Biochemist: Which surface of TusB, the sulfurtransferase complex subunit from Halobacteria, does this nanobody cover?

The target: MLYLIDEPMADIGLRTAAGDPEAVVVLLQDGVYLTPEIDADLYAVEKDVAVRGVDLPTEIESVSYDAVVELIVENEVKNFA

The starting nanobody: QVQLQESGGGLVQPGGSLRLSCAASGRTSSIDFFSWFRQAPGKEREFVAVAFWPDGSLFYADSVQGRFTVSRDDAKNTVYLQMNSLKPEDTAVYYCAIWFRTEDFYFKPYWGQGTQVTVSA

Backbone model:
């Protein structure tokens, strides 16, 4: 399942994603400041990272918003943003 | 049942303008996320614009940046795509896709049927 995560609901969002062995997490907006310690595929939105000057850890991959839109269209989604 | 009413498509000359509308009815919830897509004959569907509500984050495909503008009317639960400086390459069926967040955080999609935009001399 795809999980959209911003900082305000990140606690609930990341706990929910941690229960999903097939979780794909997209950090967006202020969520790009987070470094989740869960066993999931982790992505951060490139524009949000750049605007905030965040240095992403190597385990978090940068993605464009148009790639995120395609993921939203093609998957089941929970939105914690 | 949620229903989408797309409108505003048509035939226009190069350099012209159109405004597409996507109105959601049958729901009282505000739209959380929407996107405009387009598909030309024989091509893959491509992204045009996306907006997240309520923070108003707006993103455009490079091919339309500076020419297209998204906007909303929250009272009418309606989203718009203003298309200026239209080119023959903009000829496509334009689709609205709208998402609502449920109480258990599922993001439920709803798709319009599309509206034809044709840009030709």
């Amino acid at each position: 399942m795809l999980y959209l995560i911003d900082e305000p609901m990140a606690d609930i969002g990341l706990r929910t994603a941690a229960g999903d062995p097939e979780a794909v997490v997209v950090l967006l907006q202020d969520g790009v400041y987070l470094t989740p310690e869960i066993d999931a595929d982790l992505y951060a939105v490139e524009k949000d990272v750049a605007v905030r000057g965040v240095d992403l850890p190597t385990e978090i991959e940068s993605v464009s918003y148009d790639a995120v839109v395609e993921l939203i269209v093609e998957n089941e989604v929970k939105n914690f943003a | 049942q949620v229903q989408l009413q797309e409108s505003g498509g048509g035939l226009v000359q190069p350099g012209g303008s159109l405004r597409l509308s996507c109105a959601a009815s049958g729901r009282t919830s505000s739209i959380d996320f929407f996107s405009w897509f387009r598909q030309a004959p024989g091509k893959e569907r491509e992204f045009v614009a996306v907006a997240f509500w309520p923070d108003g984050s707006l993103f455009y495909a490079d091919s339309v940046q500076g020419r297209f503008t998204v906007s909303r009317d929250d009272a009418k639960n309606t989203v718009y795509l203003q298309m200026n400086s239209l080119k023959p390459e903009d000829t496509a069926v334009y689709y609205c896709a709208i998402w609502f967040r449920t109480e258990d955080f599922y993001f439920k999609p709803y798709w319009g049927q599309g509206t034809q935009v044709t840009v030709s001399a």

Structural biologist: Mainly the target's helix from Tyr65 to Val73 and the following stretch, Val77 to Ala81. Numbering is sequential along each chain, not an antibody scheme. Every structure and effect here is predicted, with no binding measurements involved. Each mutant is compared with the parent sequence, meaning the best nanobody so far.

Biochemist: Tell me if p.Trp99Ser/p.Arg101Thr/p.Phe107Val compromises binding.

Structural biologist: Yes, predicted binding is compromised. In the parent's CDR3, Trp99 covers target Ile72 and Val73, Arg101 hydrogen-bonds to the target's terminal backbone, and Phe107 contacts target Leu4 and Ile72. Shrinking them together may sacrifice too much contact, though the mutant has no reliable pose to inspect.

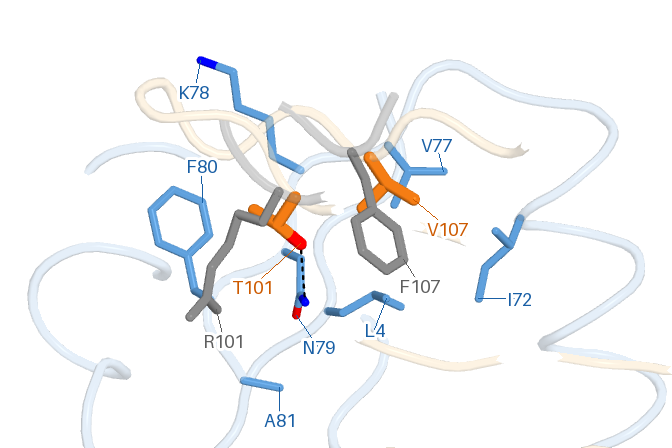
p.Phe107Val and p.Arg101Thr near target Ile72, Val77 and Asn79, with old side chains gray, new ones orange and target residues blue. Here and below, any dashes link polar atoms that lie close in one sampled model; the description keeps to bonds found in a majority of the models.

Biochemist: Determine whether p.Arg101Val/p.Phe105Tyr/p.Phe107Lys retains, exceeds or falls short of the parent's binding.

Structural biologist: It falls far short in the prediction, and its placement is uncertain. Valine cannot make Arg101's side-chain hydrogen bonds, and lysine brings charge where Phe107 meets target Leu4, Ile72 and Val77, all hydrophobic.

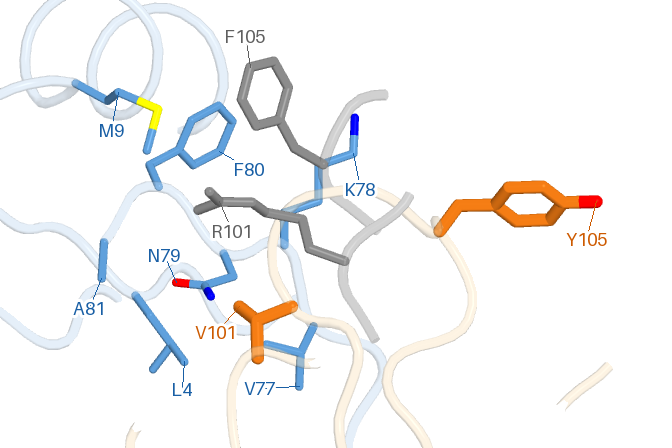
p.Phe105Tyr and p.Arg101Val, overlaid on the parent pose, near target Met9, Asn79 and Phe80.

Biochemist: Does the nanobody bind better with p.Phe59Leu/p.Trp99Met/p.Tyr106Glu?

Structural biologist: No, it is predicted to bind worse, with no dependable pose. Rings disappear from CDR2 against target Tyr65, and from CDR3 against target Ile72 and Met1. Glutamate might pair with target Lys78, but evidently cannot rescue this combination.

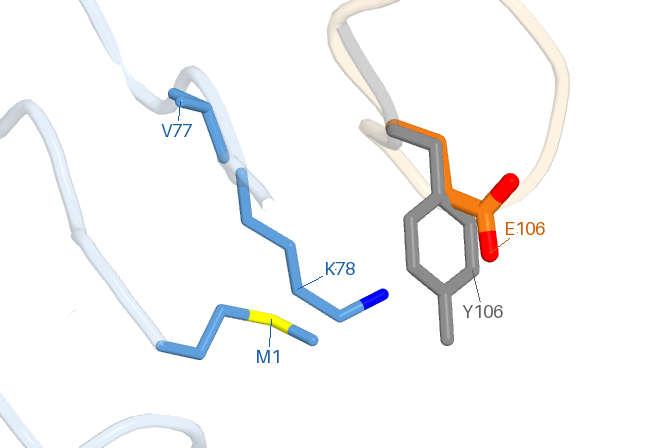
p.Tyr106Glu beside target Met1, Val77 and Lys78.

Biochemist: Is p.Leu58Gln/p.Arg101Asn/p.Asp104Ser deleterious to binding?

Structural biologist: Yes, strongly so in the model, which cannot settle on an arrangement. Leu58 has no consistent contact and Asp104 only grazes target Lys78, so I suspect the loss of Arg101's reach to the backbone of target Asn79 and Ala81.

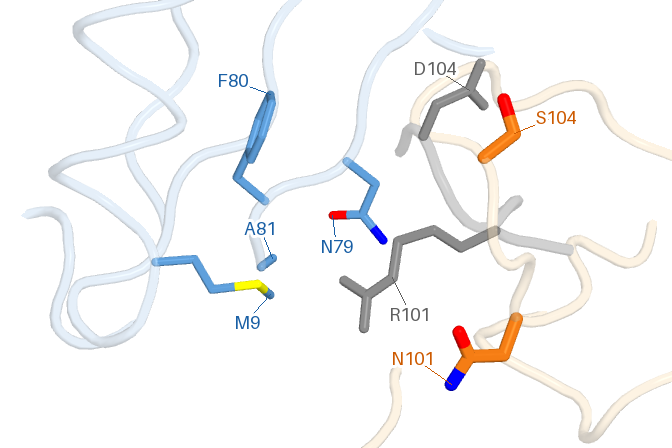
p.Arg101Asn and p.Asp104Ser, overlaid on the parent pose, near target Asn79 and Ala81.

Biochemist: Could p.Ser57Lys/p.Asp104Thr/p.Tyr106Phe boost affinity?

Structural biologist: No, it likely reduces computed affinity, leaving the docking unresolved. Phenylalanine preserves the ring facing target Met1. Adding a long cation near target Gln29 and removing an acid near target Lys78 seem likelier causes.

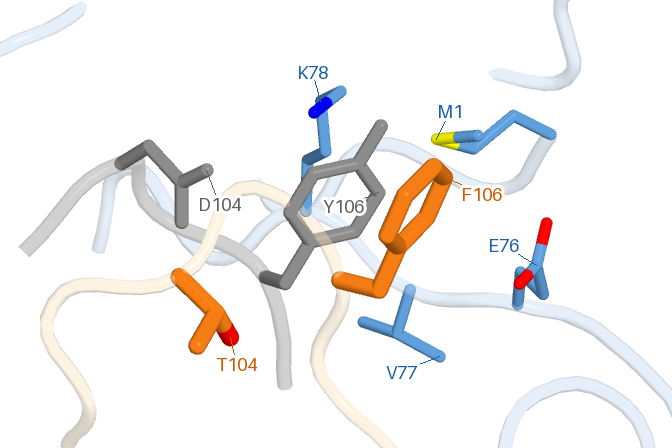
p.Tyr106Phe and p.Asp104Thr near target Met1 and Lys78.

Biochemist: Tell me if p.Phe33Ile/p.Ser57Arg/p.Phe100Ile compromises binding.

Structural biologist: Yes, modelled binding suffers, and no convincing complex emerges. Phe33 in CDR1 rests on target Ile72, while Phe100 has no regular partner. Arginine may fit poorly where little Ser57 brushes target Gln29, but nothing isolates it.

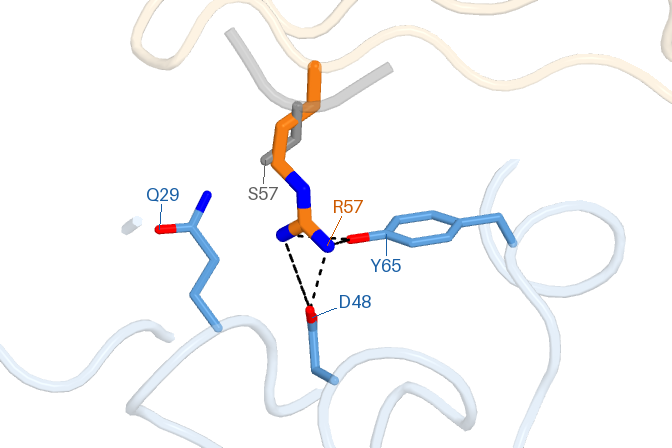
p.Ser57Arg near target Gln29, Asp48 and Tyr65.

Biochemist: Does p.Phe52Asn/p.Arg101Tyr/p.Phe107Tyr retain, exceed or fall short of the parent's binding?

Structural biologist: It is predicted to fall well short, without a trustworthy pose. CDR2 loses a ring against target Tyr65, Arg101 goes again, and binder position 107 gains a hydroxyl that may be costly to bury near target Leu4.

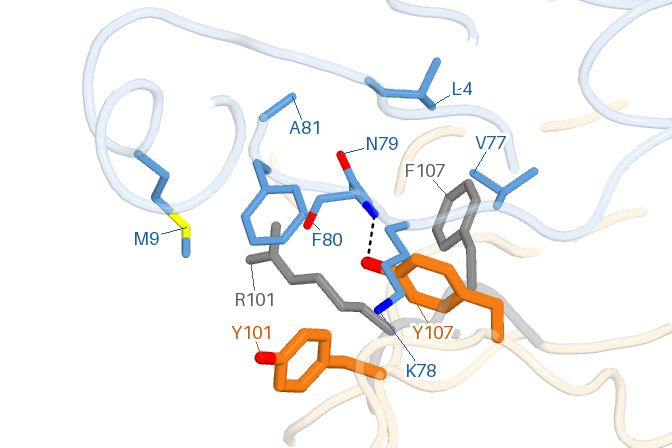
p.Phe107Tyr and p.Arg101Tyr near target Leu4, Val77 and Asn79.

Biochemist: Is binding better with p.Phe33Met/p.Phe52Tyr/p.Asp55Gln?

Structural biologist: No, about the same by prediction, so the parent stays. Met33 keeps the hydrophobic contact with target Ile72. Tyr52 leaves target Tyr65 and merely skims Asn79 and Ala81, while Gln55 settles more closely against target Gln29. Loss and gain may cancel.

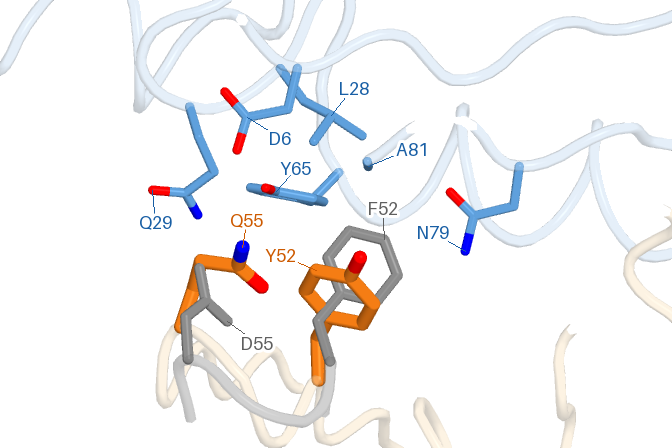
p.Phe52Tyr and p.Asp55Gln near target Gln29, Tyr65 and Asn79.

Biochemist: Is p.Phe105Thr/p.Tyr106Trp/p.Phe107Met deleterious?

Structural biologist: Yes, predicted to be deleterious, with the binding mode undetermined. This CDR3 segment pairs backbone to backbone with target Val77 and Asn79. Side chains could still disturb that pairing, and threonine offers target Phe80 less surface than Phe105 does.

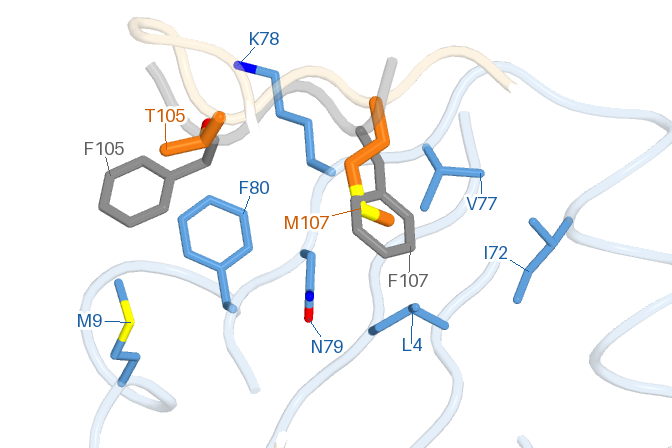
p.Phe105Thr and p.Phe107Met near target Val77, Asn79 and Phe80.

Biochemist: Could p.Ser57Thr/p.Phe105Tyr/p.Phe107Val raise affinity?

Structural biologist: Yes, predicted affinity rises greatly, and this becomes the parent sequence. Thr57 hydrogen-bonds to target Gln29 and Tyr65 and leans on the latter's ring, plausibly because it adds a methyl while keeping the hydroxyl. Tyr105 reaches target Ile12 as well as Phe80. Val107 covers less but keeps its backbone bond to target Val77. Elsewhere, Asp104 gains a salt bridge to target Lys78 and Phe33 reaches target Leu4, while Arg101 releases target Ala81. Both CDR3 substitutions appear in earlier, poorer mutants, so their companions matter.

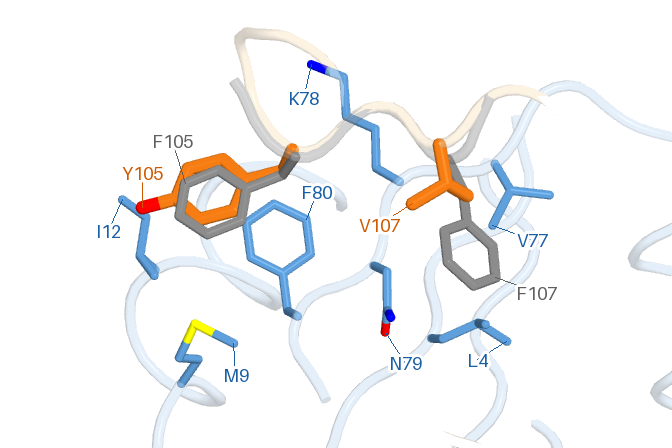
p.Phe105Tyr and p.Phe107Val near target Ile12, Val77 and Phe80.

Biochemist: Tell me if p.Asp32Gly/p.Phe52Trp/p.Val107Gly compromises binding.

Structural biologist: Yes, severely in the prediction, and the pose becomes unreliable. Glycines remove Asp32's hydrogen bond to target Asn79 and Val107's packing on target Val77, and may loosen both loops. Tryptophan could crowd target Tyr65 and Ile72.

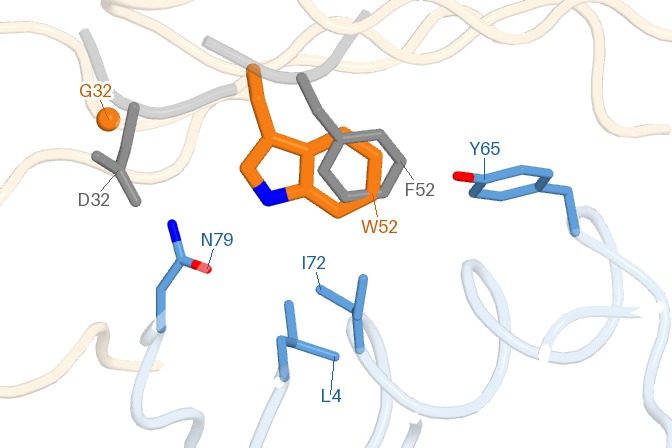
p.Phe52Trp and p.Asp32Gly near target Tyr65, Ile72 and Asn79.

Biochemist: Determine how p.Trp53Val/p.Thr102Glu/p.Val107Leu compares with the parent's binding.

Structural biologist: It exceeds it in the model and is carried forward. Leu107 keeps the backbone bond and extends its packing from target Val77 to Asn79, a plausible source of the gain. Val53 gives up target Ala81, Phe33 loses target Leu4, and binder position 102 remains without a steady partner.

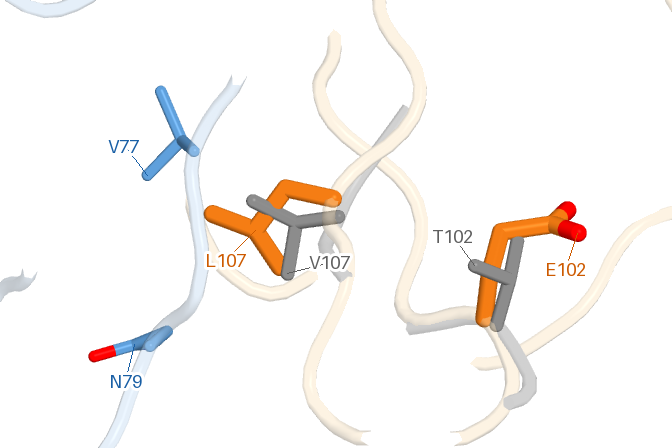
p.Val107Leu and p.Thr102Glu with target Val77 and Asn79.

Biochemist: Does it bind better with p.Thr57Ile/p.Phe59Met/p.Tyr105Val?

Structural biologist: No, much worse by prediction. Ile57 still touches target Gln29 but cannot hydrogen-bond to it. Met59 trades target Asp66 for Lys47, and Val105 no longer reaches target Ile12. Asp55 also loses its bond to target Gln29 and approaches the like-charged target Asp6. Asp104's salt bridge and Tyr106's contact with target Met1 vanish, so the damage seems to spread.

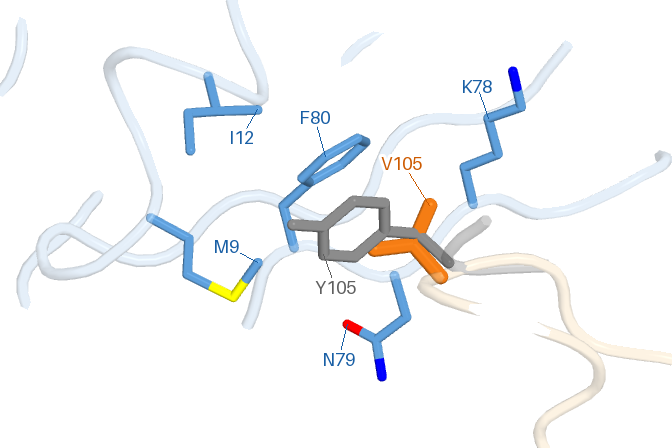
p.Tyr105Val near target Ile12, Asn79 and Phe80.

Biochemist: Is p.Val50Gly/p.Tyr105His/p.Tyr106Phe deleterious?

Structural biologist: No, it is predicted to be advantageous and becomes the parent. His105 gives up target Ile12 but stays against Phe80, and its polar ring adds a hydrogen bond to the target's Asn79 backbone. Phe106 keeps target Met1 and Lys78 without needing a hydroxyl. Gly50 in CDR2 vacates target Val69, and Phe59 shifts there from target Asp66, perhaps a better match for a nonpolar ring.

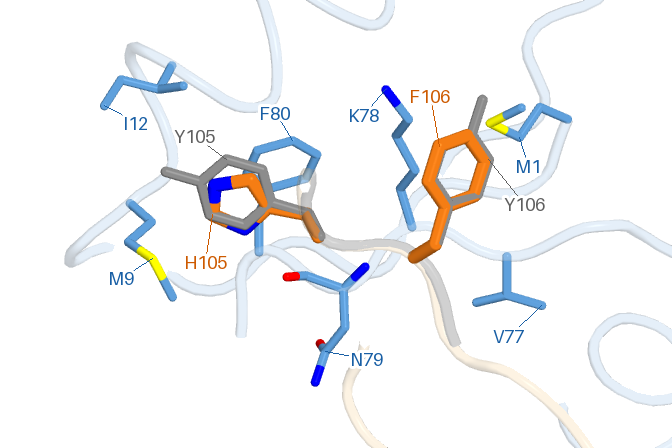
p.Tyr105His and p.Tyr106Phe near target Met1, Lys78, Asn79 and Phe80.

Biochemist: Could p.Phe33Glu/p.Thr57Ile/p.His105Met boost affinity?

Structural biologist: No, expected affinity drops sharply, with no credible placement. Glutamate puts charge where Phe33 meets hydrophobic target Ile72, and the side chains that hydrogen-bond to target Gln29 and Asn79 turn nonpolar.

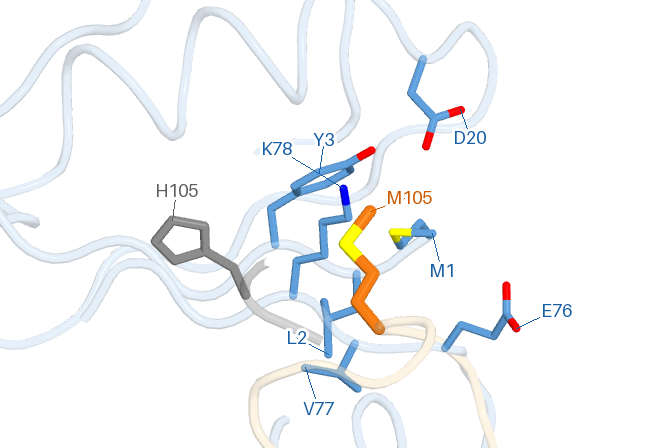
p.His105Met, overlaid on the parent pose, with target Met1, Val77 and Lys78.

Biochemist: Tell me if p.Asp32Glu/p.Phe52Trp/p.Asp104Glu compromises binding.

Structural biologist: Yes, predicted binding is heavily compromised and the geometry doubtful. The acids keep their charge, but extra length may misalign them with target Asn79 and Lys78. Trp52 may again be too bulky beside target Tyr65 and Ile72.

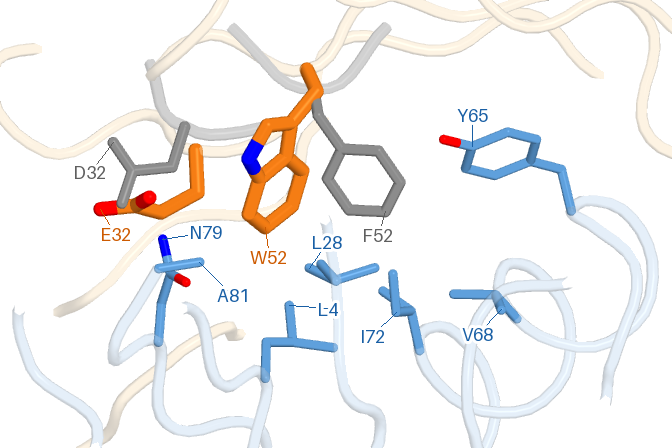
p.Phe52Trp and p.Asp32Glu, overlaid on the parent pose, near target Tyr65, Ile72 and Asn79.

Biochemist: Does p.Asp32Tyr/p.Phe59Tyr/p.Leu107Lys retain the parent's binding?

Structural biologist: It falls far short in the calculation, which gives no firm pose. Asp32's carboxylate is lost beside target Asn79, a hydroxyl arrives near target Val69, and lysine replaces the leucine against target Val77. Burying those polar groups is probably unfavorable.

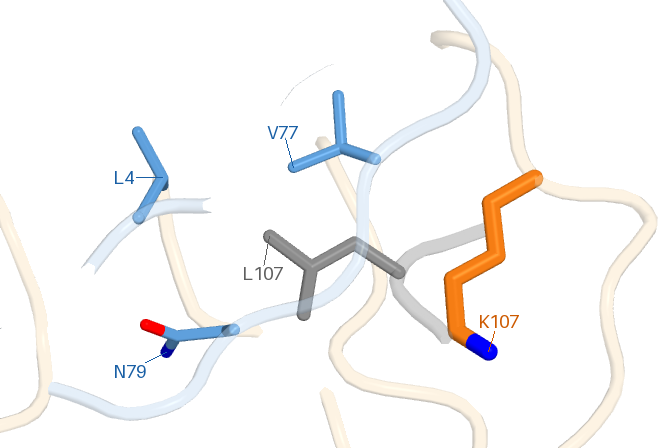
p.Leu107Lys, overlaid on the parent pose, near target Leu4, Val77 and Asn79.

Biochemist: Is binding better with p.Phe33Ile/p.Gly50Val/p.His105Tyr?

Structural biologist: No, predicted binding is about level, and the parent stays. Ile33 still meets target Ile72. Val50 regains target Val69 as Phe59 loses it, suggesting they are alternative ways to cover that spot. Tyr105 exchanges histidine's extra hydrogen bond for packing on target Met9 and Ile12.

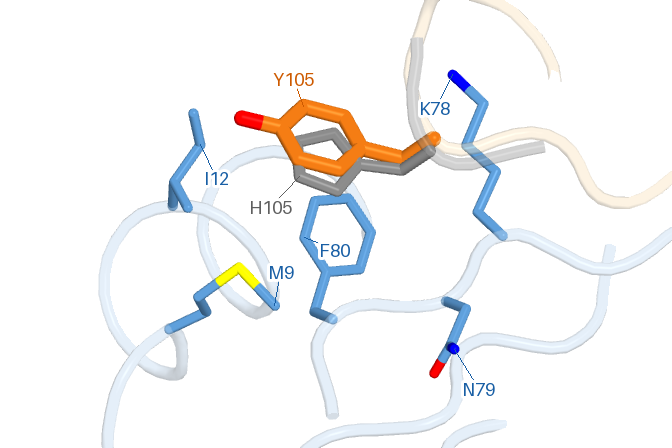
p.His105Tyr near target Met9, Ile12, Asn79 and Phe80.

Biochemist: Is p.Asp32His/p.Trp99Ala/p.Leu107Phe deleterious?

Structural biologist: Yes, markedly so by prediction. His32 keeps the bond to target Asn79, and Phe107 adds target Leu4 and Ile72. But Ala99 abandons target Ile72 and Val73, my main suspect. Asp104's salt bridge and Phe106's contact with target Met1 also go. New salt bridges from framework Arg45 to target Glu70 and Glu74, and Pro109's contact with target Val73, do not compensate.

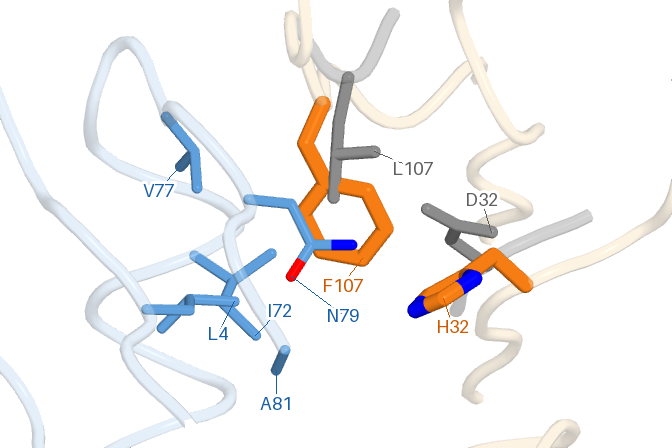
p.Leu107Phe and p.Asp32His near target Leu4, Ile72 and Asn79.

Biochemist: Which design is best overall?

Structural biologist: The one carrying p.Val50Gly/p.Trp53Val/p.Ser57Thr/p.Thr102Glu/p.Phe105His/p.Tyr106Phe/p.Phe107Leu. It has a confidently modelled interface and is predicted to bind far better than the start.

Its sequence: QVQLQESGGGLVQPGGSLRLSCAASGRTSSIDFFSWFRQAPGKEREFVAGAFVPDGTLFYADSVQGRFTVSRDDAKNTVYLQMNSLKPEDTAVYYCAIWFREEDHFLKPYWGQGTQVTVSA

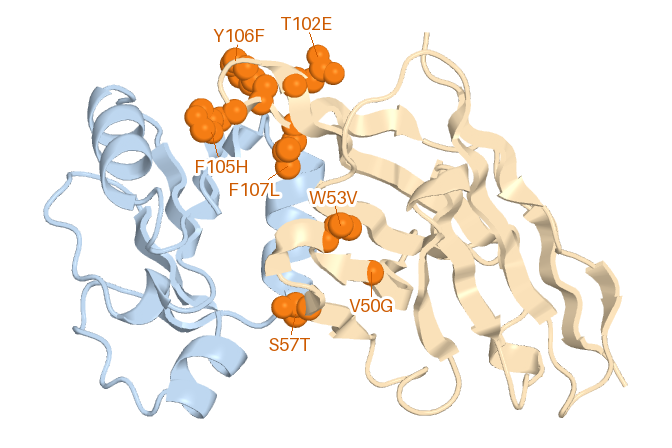
The whole final complex, target pale blue and nanobody pale orange, with side chains that differ from the start as orange spheres.

Biochemist: What does this target want from a binder?

Structural biologist: The predictions favor hydrophobic cover over its helix, supplied by binder Phe33, Phe52, Phe59 and Trp99 with framework Phe37, Phe47 and Trp111. They also favor CDR3 backbone pairing with target Val77 and Asn79, supported by histidine or tyrosine at binder position 105, phenylalanine or tyrosine at 106, and a nonpolar residue such as leucine at 107. Short polar side chains complete the site: Thr57 and Asp55 for target Gln29, Asp32 for target Asn79, and Asp104 for target Lys78.

Since substitutions always come in groups, the warnings are inferences. The predictions disfavor charge at binder positions 33 and 107, tryptophan at 52, long cations or isoleucine at 57, and replacing Asp32 or Asp104. Arg101 is safest kept, although it is not among the final contacts. Shrinking Trp99, which covers target Ile72 and Val73, accompanies weaker predicted binding every time.